# A minibinder against a bacterial acetyltransferase

The starting design was a helical minibinder of 83 residues, set against an acetyltransferase from bacteria.

Target sequence: MIGNDVWIGYGATIMPGINIGDGAIIGAQSVVTRDVPSYRIVGGNPAQEIRKRFEDSMIEDLLNIRWWDWDIQKITRHLHAICGADIEVLRRAFDSE

Starting design: SPPLKEKDFSSPEEYLKALLERIINSKSKKEMQKALEGVMKVAIKYRTKKLIEIMDEYADKINEKLLDKGFIPLHSYHKILKQ

Computed backbone of the complex, before any changes:
Amino acid sequence: MIGNDVWIGYGATIMPGINIGDGAIIGAQSVVTRDVPSYRIVGGNPAQEIRKRFEDSMIEDLLNIRWWDWDIQKITRHLHAICGADIEVLRRAFDSE
Amino acid sequence: SPPLKEKDFSSPEEYLKALLERIINSKSKKEMQKALEGVMKVAIKYRTKKLIEIMDEYADKINEKLLDKGFIPLHSYHKILKQ
């Protein structure tokens, strides 16, 4: 199962039955042998966590906001904040729209 | 650098390439964010296989730079385009 907002680098191998969390990044040529939690960057053979994309509080917010599920008009209106990961604007757009 | 405007290019493909090159060459986070916004706007506007292919060709070069600045990677646009 591969989540949303996921990037899989060229030549990466993901073993059968592995879950890749929302927002994860898989480095090129990596061999993923274990589940990857949301918003982690992993790499290598076997793949190891390199770092988180954001602080834990921001990861929690992004997983609740789920901007990738918004309709295209809402996404288009908020592209500036989405592209820049502006969590304060995204939270307000989630609450009010 | 001055903003890139679609009307100044011969095709959406050439406009998209210019935006992607702006992201690669820029030193300014604000300039990169504007260019990425432009990429997403043109991808949403046209939704052609050719534009998606161009974005995929650039993804490896660009995504490391985007992630370093805390931006979304280009691959995320696929979910948006399916709406």

Structures and effects on binding were all computed, not measured. Below, residues belong to the binder unless labelled as the target's.

Helix 2 lay against target L79, H80 and C83, while helix 3 touched target W7 and I25. The loop after helix 3 reached target I82, C83, G84, W7 and D5. Near the binder's C terminus, I80 rested on target W67, I72 and I75, and Q83 hydrogen-bonded to the target backbone. Each variant was made from the running best, initially this design.

## Helix 2 and the C-terminal region

The M40F variant was predicted to associate far more readily than the starting design. In helix 2, methionine had touched only target L79, whereas phenylalanine covered both target L79 and C83. The broad, rigid ring probably filled this nonpolar patch better than a flexible chain. E37 also picked up target L79 as I44 lost it. M40F was carried forward.

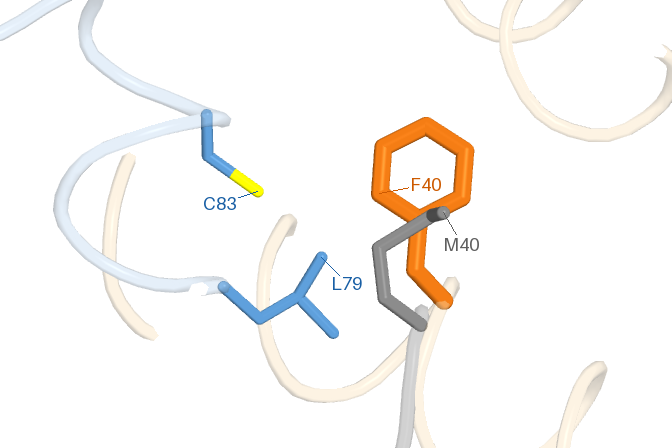
M40F beside target L79 and C83, with the old side chain in gray, the new one in orange and target residues in blue. Each close-up shows one of several predicted models, with close polar atoms joined by dashes; the text counts only contacts that most of the models share.

For F40R with H75I, predicted affinity declined steeply from the running best. F40 had covered target L79 and C83, and H75 in the loop had leaned on target W7. The variant could not be placed reliably on the target, so its contacts were unknown. Putting a charge on the nonpolar patch was a plausible cause, though H75I may have contributed. Neither edit was kept.

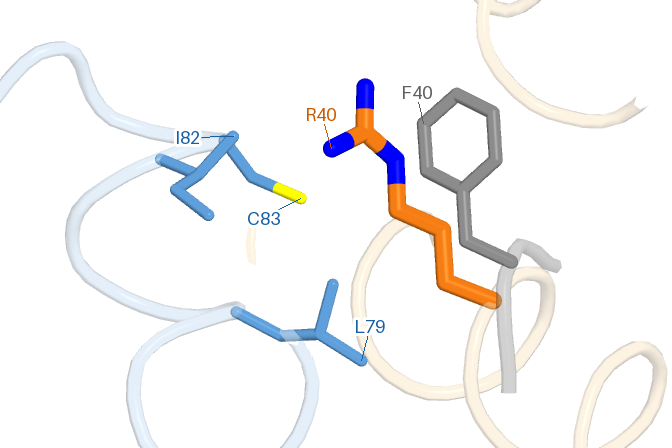
F40R with target L79, I82 and C83.

L36Y with I80R appeared highly detrimental to modelled binding. L36 in helix 2 had sat on target C83, and I80 in helix 4 on target W67 and I75. Again, no trustworthy bound arrangement emerged. Both edits put larger, more polar groups where aliphatic side chains had met nonpolar surface, so either could have spoiled the fit. Both were dropped.

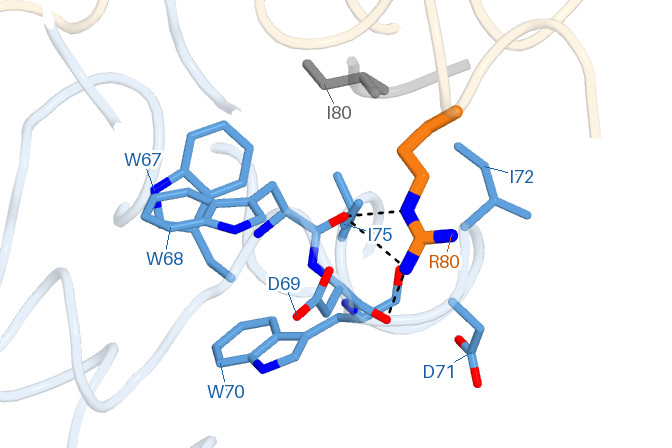
I80R with the target stretch from W67 to I72, and target I75.

## Helices 2 and 3 and the adjoining loop

The outcome of K41R with N63F was a predicted gain in binding to the target. In helix 2, K41 had only grazed target L79, while arginine lay against it and hydrogen-bonded to the backbone of target T76. In helix 3, N63 had touched target W7, and phenylalanine reached target I25 as well. Arginine's reach or the added nonpolar cover could have outweighed losses such as a hydrogen bond from Q33 to target H80. Both edits were carried forward, their shares unresolved.

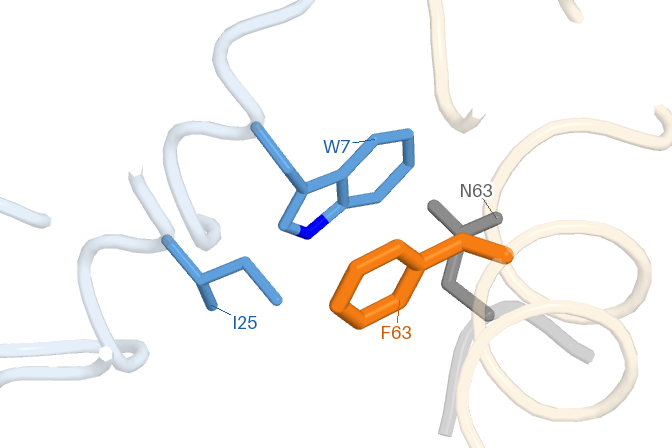
N63F beside target W7 and I25.

The P73A variant was expected to associate about as readily as the running best. In the loop, proline had touched target W67, I82 and C83. Alanine kept the first two, and the binder's I72 gained target L90. The proline ring therefore seemed unnecessary for holding the loop in place. The edit was not retained.

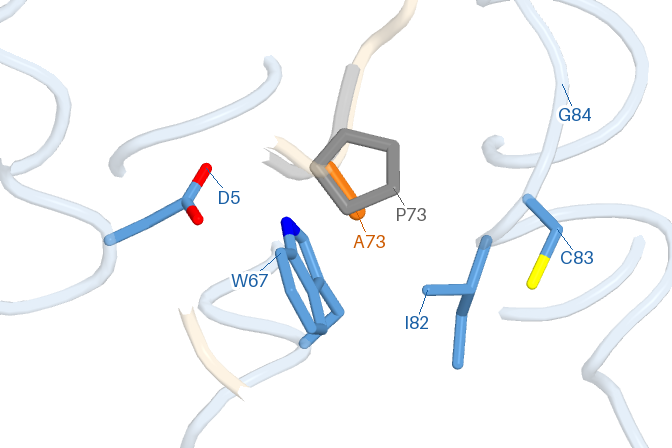
P73A among target D5, W67, I82, C83 and G84.

With R41Q and L74Y, computed affinity declined from the running best. Glutamine in helix 2 still touched target L79 but lacked arginine's hydrogen bond to target T76. In the loop, tyrosine kept leucine's backbone bond to target D5 and its contact with target R53, adding a hydrogen bond to the latter, but lost target I25. The new polar contact may not have repaid the losses at the two sites. Both edits were discarded.

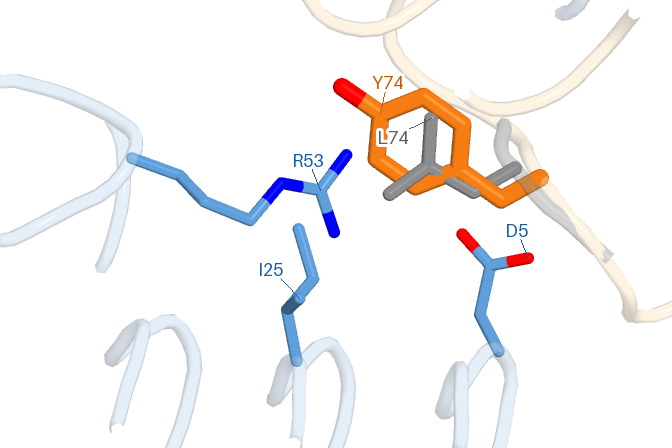
L74Y with target D5, I25 and R53.

P73F with S76G appeared beneficial to predicted binding. Phenylalanine sat on target W67 and I82, without proline's contact with target C83, and the binder's I72 gained target L90. Further along the loop, serine had touched target W67 and hydrogen-bonded to target D5, whereas glycine bonded to that aspartate through its backbone. Alanine at 73 had found the same partners as phenylalanine without benefit, so those contacts alone did not explain the gain. A larger buried surface or glycine's backbone freedom might have. Both edits joined the running best.

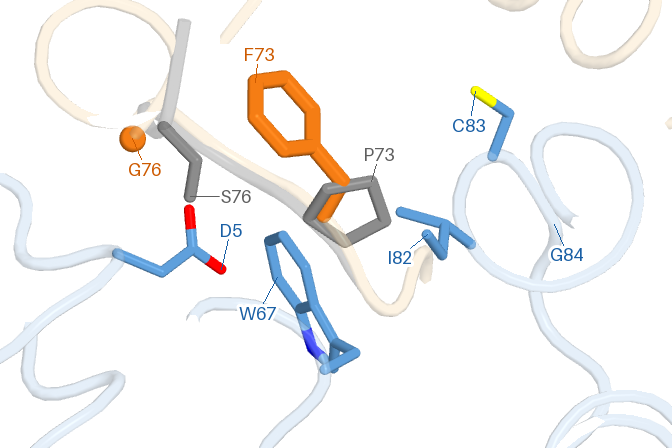
P73F and S76G with target D5, W67, I82, C83 and G84.

The computed outcome of L36F with F73Y was a loss of binding to the target. F36 in helix 2 touched target C83, as leucine had, and Y73 added target D5 to the loop's contacts with target W67 and I82. Elsewhere, E37 lost target C83, I72 lost target W67 and L74 lost target I25. The extra bulk may have displaced these neighbours. The pair was set aside.

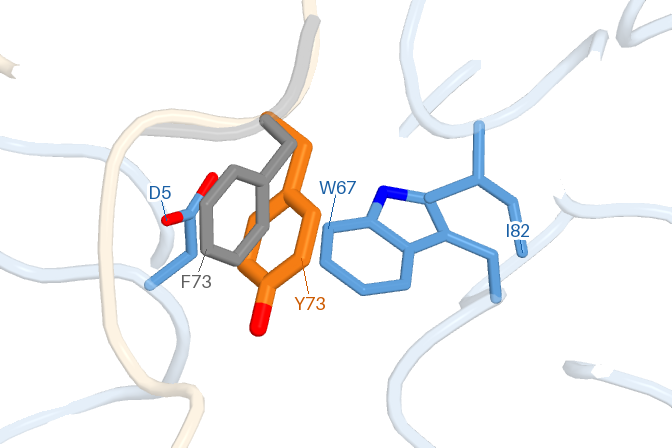
F73Y, from the variant also carrying L36F, with target D5, W67 and I82.

The variant with K69Q and F73Y was predicted to associate about as readily as the running best. Position 69 in helix 3 only brushed target A85 with either side chain. Tyrosine kept phenylalanine's contacts with target W67 and I82, although G76 lost its backbone bond to target D5. Tyrosine thus seemed tolerable at 73, which pointed to L36F, or its pairing with F73Y, as the earlier problem. The running best stayed unchanged.

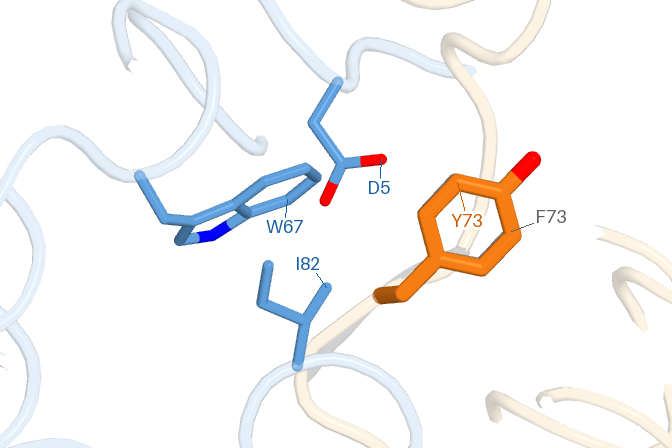
F73Y, from the variant also carrying K69Q, with target D5, W67 and I82.

For I52L with F63V, both in helix 3, modelled affinity showed no real departure from the running best. Neither residue at 52 made lasting contact with the target. Valine at 63 kept target W7 but lost target I25, while L67 gained target I41. A smaller nonpolar side chain apparently sufficed at 63 in this setting. Neither edit was adopted.

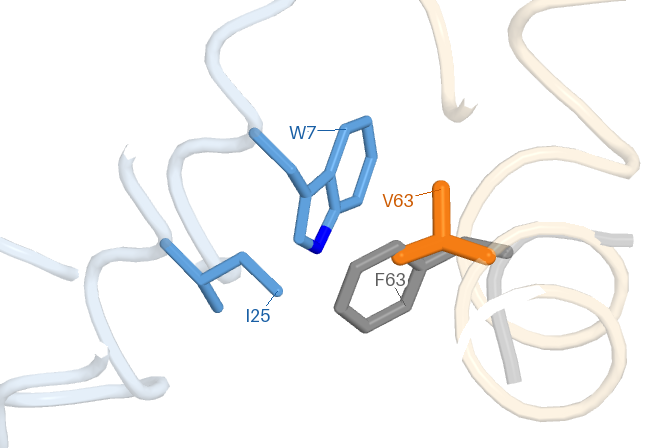
F63V beside target W7 and I25.

## Around target H80 and G84

E37K appeared inconsequential for predicted binding. Like glutamate, lysine at this helix 2 position lay along target L79, H80 and C83 and hydrogen-bonded to the histidine. Histidine can donate or accept a hydrogen bond, so a flexible chain with a polar tip probably mattered more than the sign of its charge. E37 was kept.

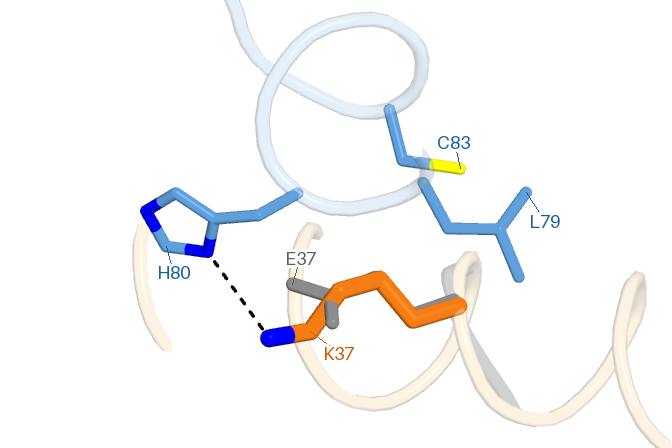
E37K against target L79, H80 and C83.

The outcome of E37Y with I72V was a large predicted loss of binding. Tyrosine retained only target L79, giving up target C83 and H80, including the hydrogen bond. In the loop, valine preserved the backbone bonds to target R53 and G84 and the contact with target W67, but no longer reached target M58, A85 or L90. A rigid ring at 37 and a shorter side chain at 72 could each have loosened the fit. Neither was carried forward.

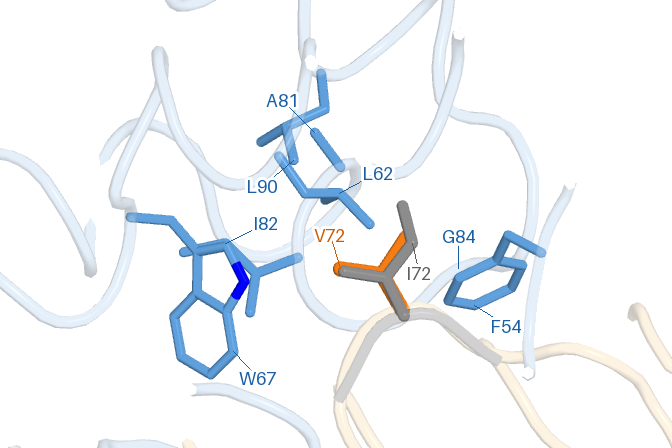
Binder I72V among target F54, L62, W67, A81, I82, G84 and L90.

## The loop, its flanks and the C terminus

The variant with L67F and H75N was modelled as associating about as readily as the running best. In helix 3, phenylalanine kept leucine's contact with target I25 and added target I41. In the loop, asparagine preserved histidine's contact with target W7 and backbone bond to target D5, and added a hydrogen bond to the backbone of target V6. K79 lost its hydrogen bond to target N4, which may have offset these additions. The edits were not kept.

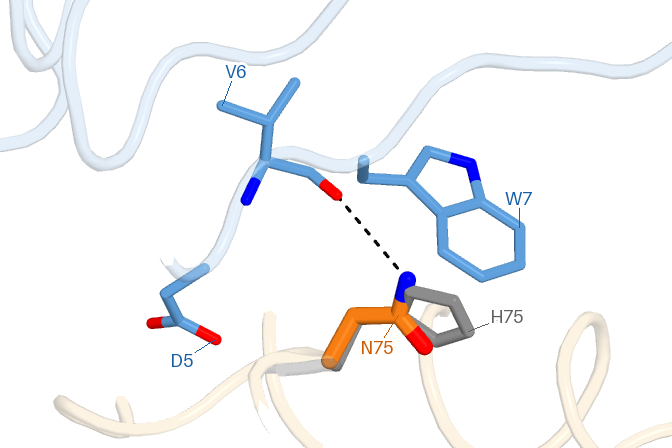
H75N beside target D5, V6 and W7.

With G70W and Q83N, expected affinity fell far below that of the running best. G70 in the loop had scarcely met target F54 and A85. Tryptophan lay on target C83 and G84 and made a backbone bond to target R53, while F71 lost its own bond to that residue. D68 gained a salt bridge to target R51, and L67 left target I25, suggesting a local rearrangement. At the C terminus, the shorter asparagine kept the bond to the backbone of target W70 but lost glutamine's contacts with target D71 and I72. Either disturbance could have been responsible, and both edits were dropped.

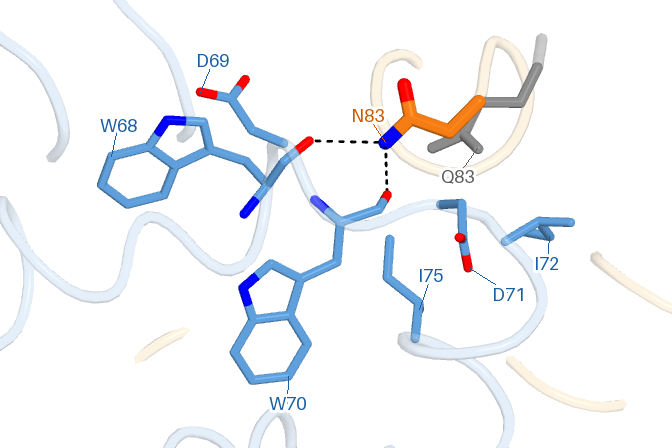
Q83N with target W68, D69, W70, D71, I72 and I75.

F73K appeared detrimental to computed binding. Lysine still touched target W67 and I82 and formed a salt bridge with target D5. However, I72 lost target W67 and A85, and D60 lost target W7. The charge pair apparently could not replace a broad ring against these nonpolar residues, and the edit was discarded.

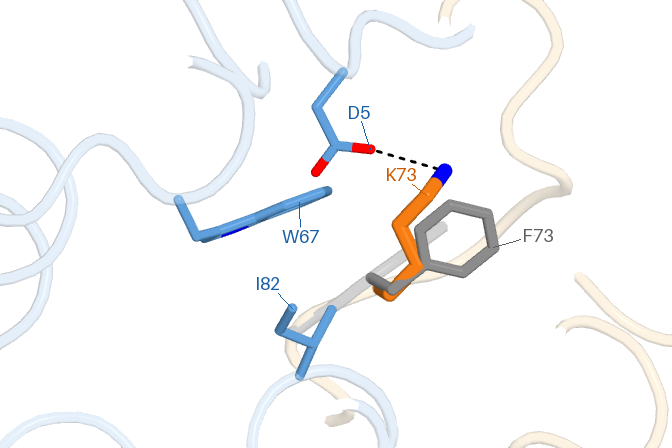
F73K with target D5, W67 and I82.

The predicted outcome of F73N was a loss of binding to the target. Asparagine also remained on target W67 and I82, but I72 again lost target W67, D60 lost target W7, and L74 lost its backbone bond to target D5. A small amide is costly to remove from water and offers little nonpolar surface. Together with the proline, alanine, tyrosine and lysine results, this suggested a site suited to largely nonpolar side chains. F73 stayed.

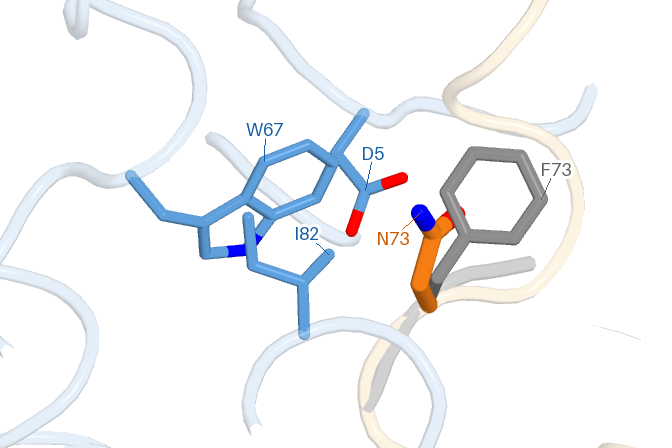
F73N with target D5, W67 and I82.

The H75G variant was predicted to associate less readily than the running best. Histidine had rested on target W7 and made a backbone bond to target D5. Glycine did neither, and neighbouring L74 lost its bond to target D5 too. Since asparagine had preserved these contacts, a side chain resting on target W7 probably helped hold the loop's backbone in position. The edit was not kept.

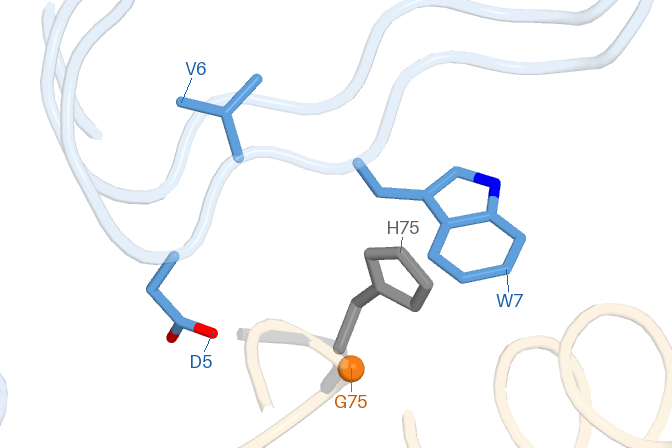
H75G beside target D5, V6 and W7.

## The whole interface

The best design overall carried M40F, K41R, N63F, P73F and S76G. It was predicted to bind far better than the starting design, and its interface was modelled with confidence.

Final design: SPPLKEKDFSSPEEYLKALLERIINSKSKKEMQKALEGVFRVAIKYRTKKLIEIMDEYADKIFEKLLDKGFIFLHGYHKILKQ

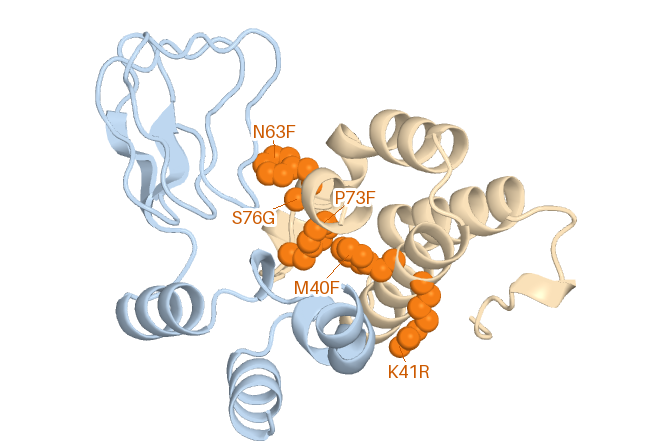
The final complex, with the target in pale blue, the binder in pale orange and side chains that differ from the start as orange spheres.

On helix 2, the predictions favored phenylalanine at 40 over target L79 and C83, the only gain traced to a single edit. They accepted either glutamate or lysine at 37 to bond with target H80. Arginine at 41 and phenylalanine at 63 were favored as a pair, although the arginine's bond to target T76 was absent from the final model. On helix 3, nonpolar residues at 63 and 67 suited target W7 and I25, with some latitude in size.

In the loop, the predictions favored isoleucine at 72, an aromatic ring at 73 against target W67 and I82, and a side chain at 75 able to rest on target W7. Backbone hydrogen bonds tied positions 71 and 72 to target R53, and positions 74 to 76 to target D5, with glycine at 76 favored alongside F73. I80 and Q83 held the C-terminal end against the target.

The predictions argued directly against lysine or asparagine at 73 and glycine at 75. Less certainly, because the edits came in pairs, they disfavored arginine at 40 or 80, aromatic rings at 36, 37, 70 or 74, and shorter side chains at 41, 72 or 83. Overall, they favored keeping the target's nonpolar patches covered and the loop's backbone bonds intact over adding a polar contact at their expense.